# Substitutions in a minibinder against a Knr4/Smi1-like protein

The target is a bacterial Knr4/Smi1-like domain-containing protein.

Target sequence: MLDGRDWSKVEGASPESLDLLASVSPTGIPIRLIELLRVTDGGEGPLPVQPLWFCLYPAAEIAQIERDGTFKEFFPNLFVVGGNSGGEAVAIDLREPTSAPVVSFDMTNIDLKESVRHIANDFEAFVDLIGKE

Starting binder: GLSPEGEGELRRERYRRRHDYDNFWTHMYLAIVAIYKLRQIAEHGGDPAEFERIFNELVQLLREMREDIIAFLKAQ

Modelled complex:
């Protein structure tokens, strides 16, 4: 999946943490996210488009964010999977559940329309971007 | 250079620091939400107990942000 990428890989997610993530995940979460976390339960690398960096959160943390509804008040239906280590979150946009595109949003700007930026048309396309300049 | 074990440990440590820095921004978002809610109560009225609860939540978020950023700055 990430062979030959500029990616700081970590050990893959435990079955227990993937079960936890599955227990809180809404319908429409791409299986490719689960496959990614099975390979690397976190990690980081560049993106060739804004926000230019991707820090993937561990499966258990992604689950905790969703269970707590951390971003729900101003960014509902944006399923956060990580950040750029610079004030932006990276999320799967479940407002479009058929394609489930990947977006970023500015954590310091609670205006959803101003803050959300498109990254990729779906999660498969997003995986093709991670670890590339 | 470092051994493969040492290089792996260094990469994991850099990842943890960048991940911890994202915690600062997540707490910032929550603090901004709390400030927005306090502003709504101040402008439009509301339950003093709810104001106090949100105020105490904001104080805790600021303490967490302080811890997050100090750890990040020390790692620079």
């Amino acid at each position: 999946m990430l062979d030959g990428r500029d990616w700081s890989k970590v050990e893959g997610a435990s079955p227990e943490s993937l079960d936890l993530l599955a227990s809180v995940s809404p319908t429409g979460i791409p299986i490719r996210l689960i496959e990614l976390l099975r390979v690397t339960d976190g990690g980081e690398g560049p993106l060739p488009v804004q926000p230019l960096w991707f820090c993937l959160y561990p499966a258990a943390e992604i689950a905790q964010i969703e269970r707590d509804g951390t971003f729900k008040e101003f960014f509902p239906n944006l399923f956060v999977v990580g950040g750029n280590s610079g004030g932006e979150a990276v999320a799967i946009d479940l407002r479009e559940p058929t394609s489930a595109p990947v977006v970023s949003f500015d954590m310091t700007n609670i205006d959803l329309k101003e803050s959300v930026r498109h990254i990729a048309n779906d999660f498969e396309a997003f995986v093709d971007l991670i670890g590339k300049e | 250079g470092l051994s493969p074990e040492g290089e792996g440990e260094l990469r994991r440590e850099r990842y943890r620091r960048r991940h911890d820095y994202d915690n600062f921004w997540t707490h910032m978002y929550l603090a901004i939400v709390a400030i927005y809610k306090l502003r709504q109560i101040a402008e439009h009225g509301g339950d003093p107990a709810e104001f106090e609860r949100i105020f105490n939540e904001l104080v805790q978020l600021l303490r967490e942000m302080r811890e997050d950023i100090i750890a990040f700055l020390k790692a620079q």

All structures and binding outcomes here are computed rather than measured.

## Y to N at position 15, I to Y at position 32

Q: Will the target be bound less tightly after these substitutions in the starting binder?

A: Yes, far less tightly, by prediction. The binder's Y15 lies against target V10, G42, G43, E44 and C55 and hydrogen-bonds to the backbone of G43 and L56, whereas the smaller asparagine reaches only G43. Binder Y32 keeps isoleucine's partners, target T108 and I110. Either substitution could be responsible, and the starting binder remains the current lead.

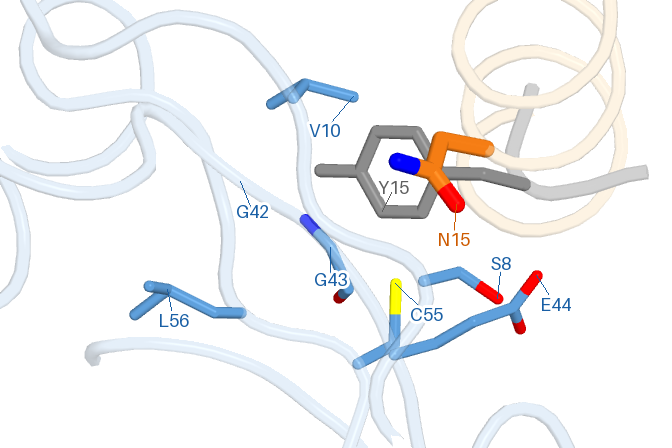
Y to N at position 15, old side chain gray and new orange, with target V10, G43 and E44 in blue. Only one of the repeated predictions is pictured each time, with dashes for its possible hydrogen bonds; only those that persist from model to model count as bonds in the text.

## R to K at position 18, Y to H at position 21, K to A at position 37

Q: Does this mutant undermine what the current lead already does well?

A: Yes, it undermines predicted binding and is dropped. Lysine at binder position 18 keeps the positive charge but loses arginine's salt bridge to target E44 and its contact with W53. Alanine gives up the salt bridge to target E73. These losses may outweigh a new hydrogen bond from binder H21 to the backbone of target S85.

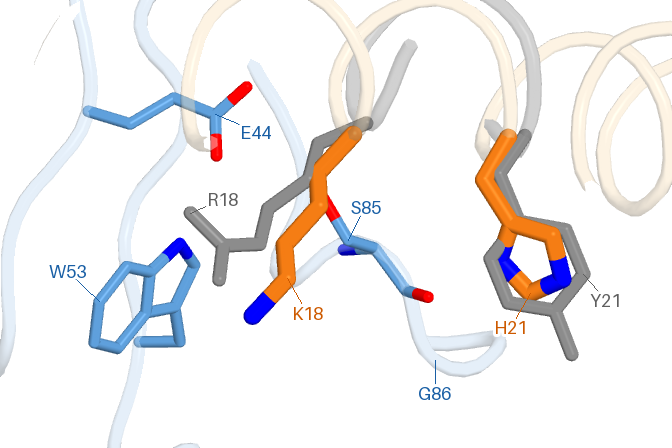
R to K at position 18 and Y to H at position 21, with target E44, W53 and S85.

## R to Y at position 18, D to R at position 22, Y to M at position 29

Q: Could you tell me whether these substitutions improve affinity?

A: No, predicted affinity drops sharply. Binder Y18 cannot form the salt bridge to target E44. Binder R22 gains one to target E61, but loses aspartate's hydrogen bonds to Y57 and S85. Methionine still touches target F71 and M107, yet misses F75, I110 and tyrosine's backbone hydrogen bonds. The current lead stands.

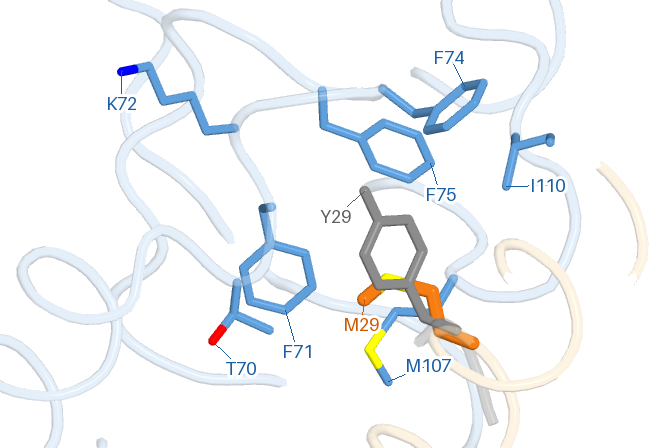
Y to M at position 29, with target F71, F75, M107 and I110.

## R to F at position 14, Y to I at position 36, K to Q at position 37

Q: Will this mutant hold the target less tightly?

A: Yes, modelled binding is much weaker, so it is set aside. Isoleucine preserves the packing against target F74 and I110. However, phenylalanine loses arginine's faint contact with target E44, and glutamine loses the salt bridge to E73. Binder Y15 also loses its hydrogen bonds to the target backbone, suggesting that the disturbance spreads.

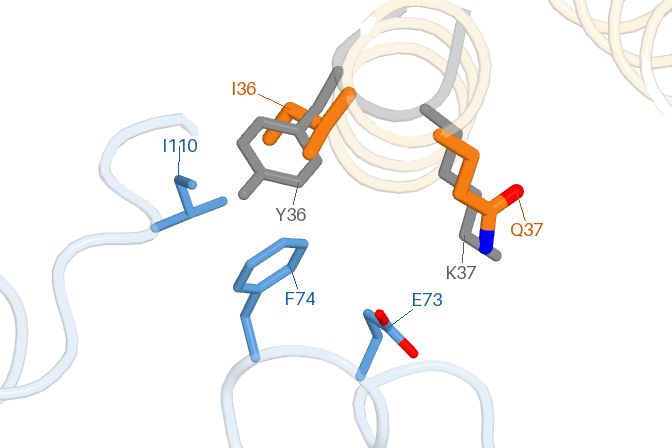
Y to I at position 36 and K to Q at position 37, with target E73, F74 and I110.

## Y to E at position 15, K to H at position 37

Q: Does this pair undermine the current lead's hold on the target?

A: No, it is predicted to keep pace, though it is not adopted. Histidine replaces the salt bridge to target E73 with a hydrogen bond. Binder E15 makes no lasting contact, and the remaining contacts do not explain why losing tyrosine's broad footprint is tolerated here.

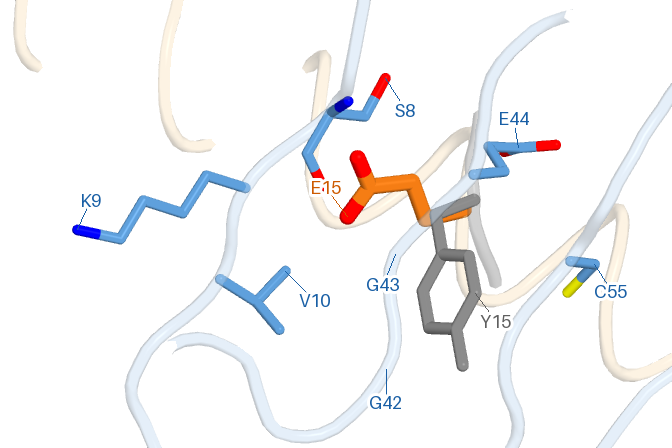
Y to E at position 15, with target V10, G43, E44 and C55.

## D to G at position 22, Y to I at position 36

Q: Would you say these substitutions improve affinity?

A: No, computed affinity is steady, and the current lead stays. Glycine has no side chain to replace aspartate's hydrogen bonds to target Y57 and S85, while isoleucine again covers target F74 and I110. Those bonds appear dispensable here, and a smaller hydrophobic residue may suffice at binder position 36.

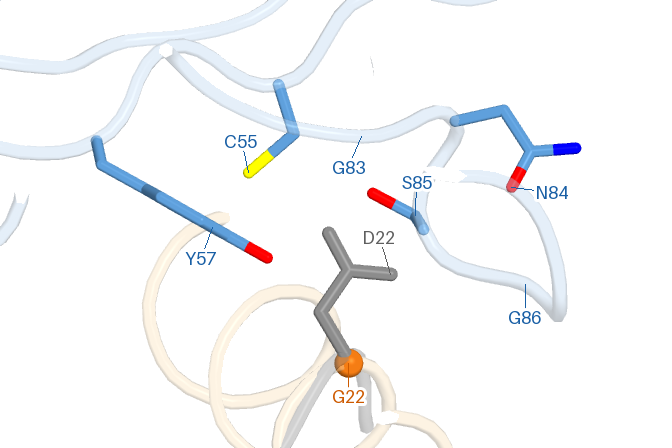
D to G at position 22, with target Y57, G83 and S85.

## Y to V at position 15, W to Q at position 25, Y to W at position 36

Q: Will the target be bound less tightly after these substitutions?

A: Yes, the predicted loss is large, and none is kept. Binder W25 spreads its flat ring over target G86, G87 and T108, while glutamine reaches only G87. Valine retains just target G43 and E44, and binder W36 holds target F74 but loses I110. Thinner packing across these patches is a plausible cause.

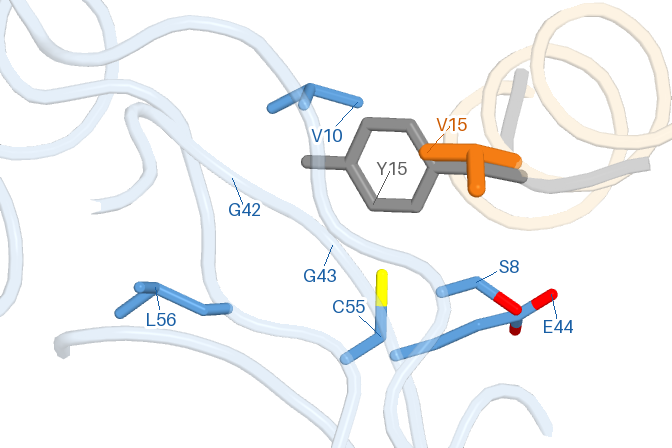
Y to V at position 15, with target V10, G43, E44 and C55.

## Y to F at position 21, N to H at position 23

Q: Does this mutant undermine what the current lead does well?

A: No, it builds on it in the prediction and becomes the current lead. The direct contacts explain little: binder F21 only grazes target S85, where tyrosine packed, and H23, like asparagine, just brushes target E61. The gain may be indirect, since binder R11 now forms a salt bridge to target D6 and a hydrogen bond to S8, and binder H19 meets target P58.

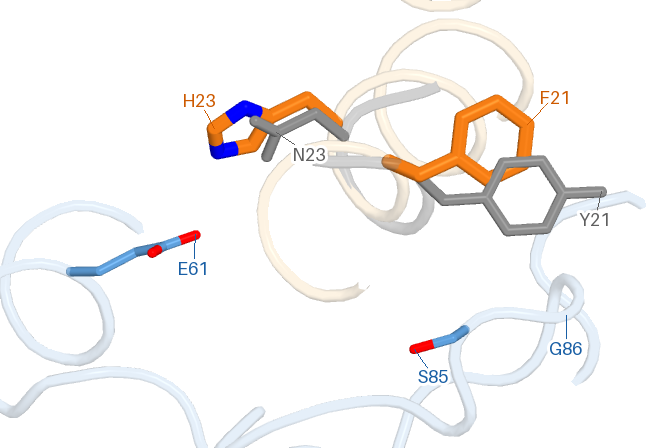
Y to F at position 21 and N to H at position 23, with target E61 and S85.

## R to W at position 14, D to W at position 22

Q: Can you tell me whether these tryptophans improve affinity?

A: No, expected affinity drops, and both are discarded. Binder W14 finds no stable partner. W22 leans on target Y57 and E61 but loses aspartate's hydrogen bonds. The binder shifts on the target, perhaps to accommodate the bulk, and its R11 lets go of target D6 and S8.

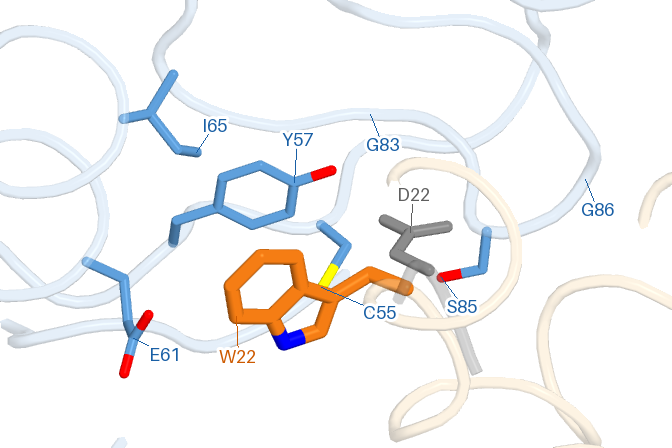
D to W at position 22, with target Y57, E61 and S85.

## L to K at position 30, V to N at position 33

Q: Will this pair loosen the binder's grip?

A: Yes, greatly, according to the prediction, so the current lead stands. Lysine scarcely reaches target T70, where leucine rested. Asparagine keeps target F74 and adds a hydrogen bond to E73. Nearby, binder T26 leaves target F71, and binder Y29 loses its hydrogen bonds to the target backbone. Polar residues may fit poorly beside this phenylalanine-rich target helix.

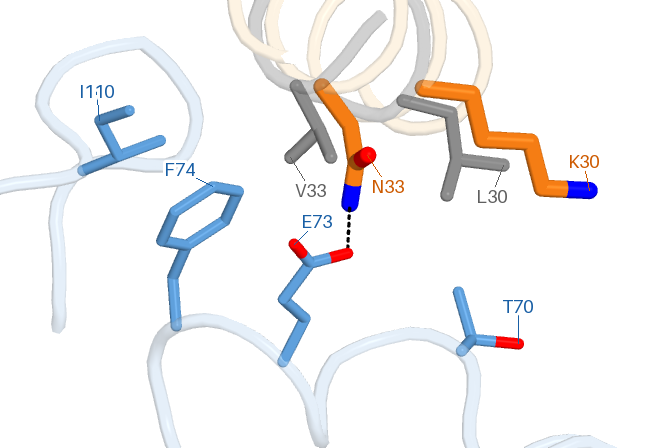
L to K at position 30 and V to N at position 33, with target T70, E73 and F74.

## R to K at position 12, D to V at position 22

Q: Do these substitutions undermine the current lead?

A: Yes, modelled binding weakens, and neither is retained. Lysine touches target V10 as arginine did. Valine meets target Y57 without hydrogen-bonding, while binder T26 loses its packing and Y29 its hydrogen bond with target F71. Since glycine was tolerated earlier, valine's branched shape may matter more than the loss of aspartate's bonds.

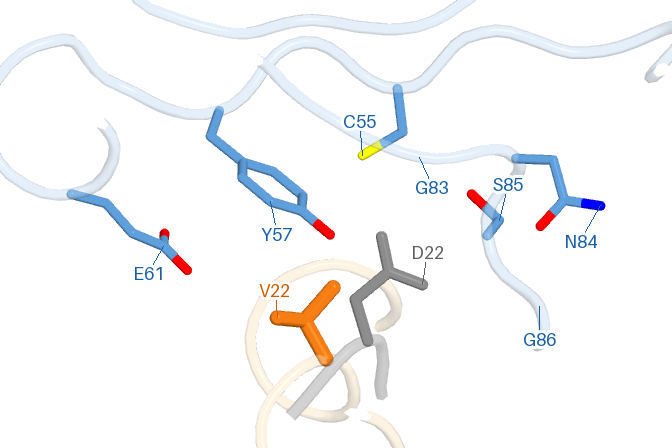
D to V at position 22, with target Y57, G83 and S85.

## Y to W at position 15, D to H at position 22

Q: Could you say whether this mutant improves affinity?

A: No, predicted affinity falls, leaving the current lead in place. Tryptophan covers much of tyrosine's patch and adds target P58, but loses C55 and the hydrogen bond to L56. Histidine still bonds to target Y57, though no longer to S85. Crowding at binder position 22 is again possible, but is not tested alone.

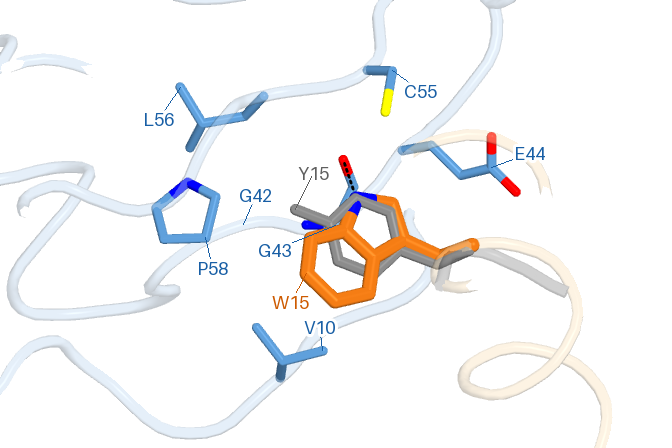
Y to W at position 15, with target G43, C55, L56 and P58.

## F to I at position 21, W to F at position 25

Q: Will the target be bound less tightly with these side chains?

A: No, more tightly, by prediction, and this mutant becomes the current lead. Isoleucine settles against target S85, while binder F25 keeps tryptophan's partners, target G86, G87, M107 and T108. Binder R18 regains target W53 and its backbone hydrogen bond to S85, and binder D22 reaches target G83. A closer fit along this loop may outweigh the loss of binder R11's polar contacts.

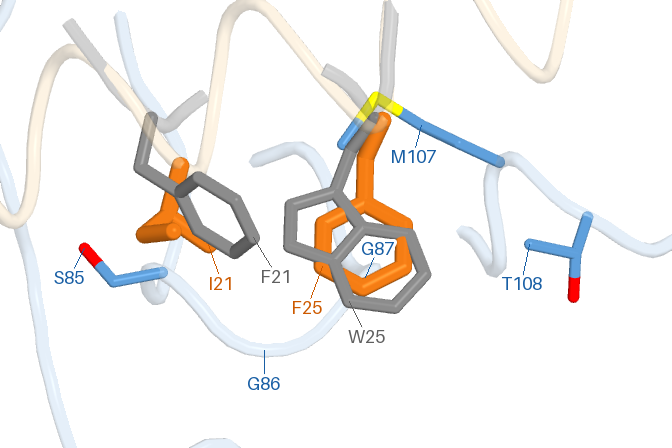
F to I at position 21 and W to F at position 25, with target S85, G86, G87 and T108.

## F to W at position 25, Y to F at position 29

Q: Does this pair undermine what the current lead does well?

A: Yes, computed binding suffers, and the mutant is passed over. Binder F29 stays among target F71, F75, M107 and I110, but lacks the hydroxyl for bonding to the backbone of F71 and F74. Tryptophan loses target M107, and binder T26 and M28 lose target F71 and T108, respectively. Either substitution could contribute.

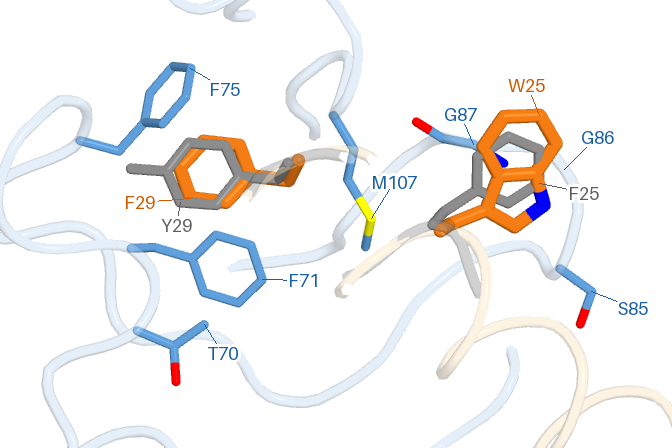
F to W at position 25 and Y to F at position 29, with target F71, F75, G86 and M107.

## F to W at position 25, Y to F at position 29, L to K at position 30

Q: Would you tell me whether this combination improves affinity?

A: No, predicted affinity drops, and the current lead remains. The aromatic residues behave as in the previous mutant, and lysine only skims target T70. The setback is similar with or without that lysine, hinting that the earlier large loss owed more to asparagine at binder position 33, or to their combination.

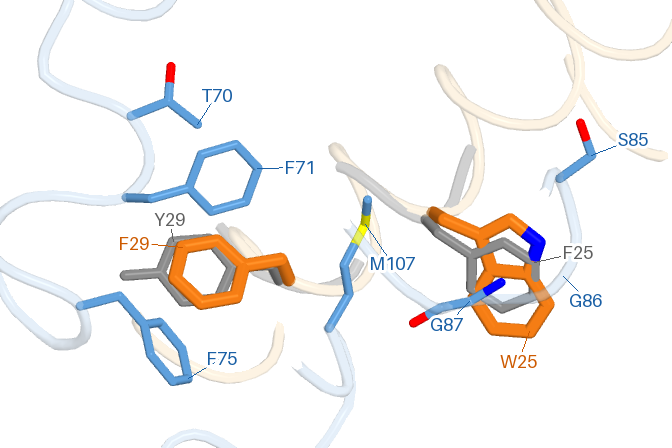
F to W at position 25 and Y to F at position 29, with target T70, F71, G86 and M107.

## F to W at position 25, H to K at position 27, Y to F at position 29

Q: Will this mutant bind the target less tightly?

A: No, it is predicted to bind more tightly, and all three substitutions are carried forward. The same aromatic pair fared worse alone, so lysine at binder position 27 makes the difference in this setting. Yet neither it nor histidine holds a steady target contact, leaving the mechanism unclear. Binder T26 does keep its contact with target F71 this time, which may reflect a better-seated helix.

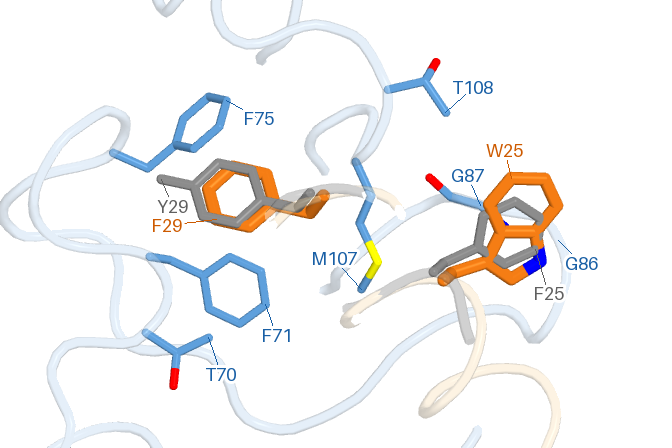
F to W at position 25 and Y to F at position 29, with target F71, F75, M107 and T108.

## The final design

This last mutant is the best overall, with far stronger predicted binding than the start. Its net substitutions are Y to I at position 21, N to H at position 23, H to K at position 27 and Y to F at position 29.

Final binder: GLSPEGEGELRRERYRRRHDIDHFWTKMFLAIVAIYKLRQIAEHGGDPAEFERIFNELVQLLREMREDIIAFLKAQ

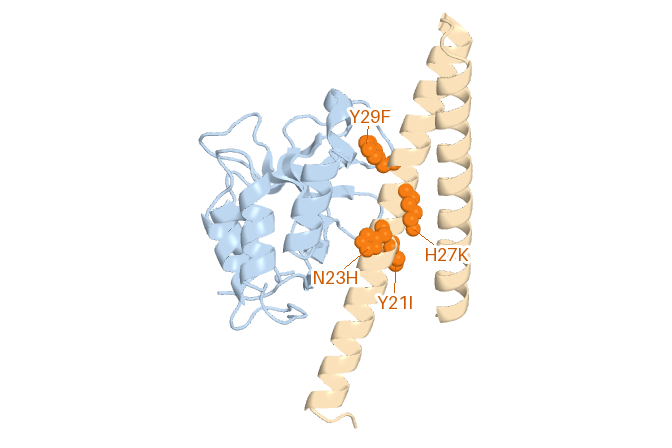
The final complex, target pale blue and binder pale orange, with side chains that differ from the start as orange spheres.

## What this target wants from a binder

The predictions favor an interface carried by the binder's first helix. At its polar end, binder R14 and R18 pair with target E44, binder H19 and H23 hydrogen-bond to target E61, and binder D22 bonds to target Y57 and S85. Binder Y15 covers the patch around target G43, although one mutant does without it at no evident cost.

Farther along, they favor hydrophobic side chains: isoleucine at binder position 21 against target S85, an aromatic ring at 25 over G86 and G87, another at 29 among F71, F75, M107 and I110, and nonpolar surface at 33 and 36 against F74. Binder position 37 seems to need a side chain that bonds to target E73, and lysine at binder position 27 helps alongside W25 and F29.

Mostly from combined substitutions, the predictions argue against bulky or branched residues at binder position 22, glutamine at 25, methionine at 29, asparagine at 33, and breaking the links from positions 18 and 37 to the target's glutamates.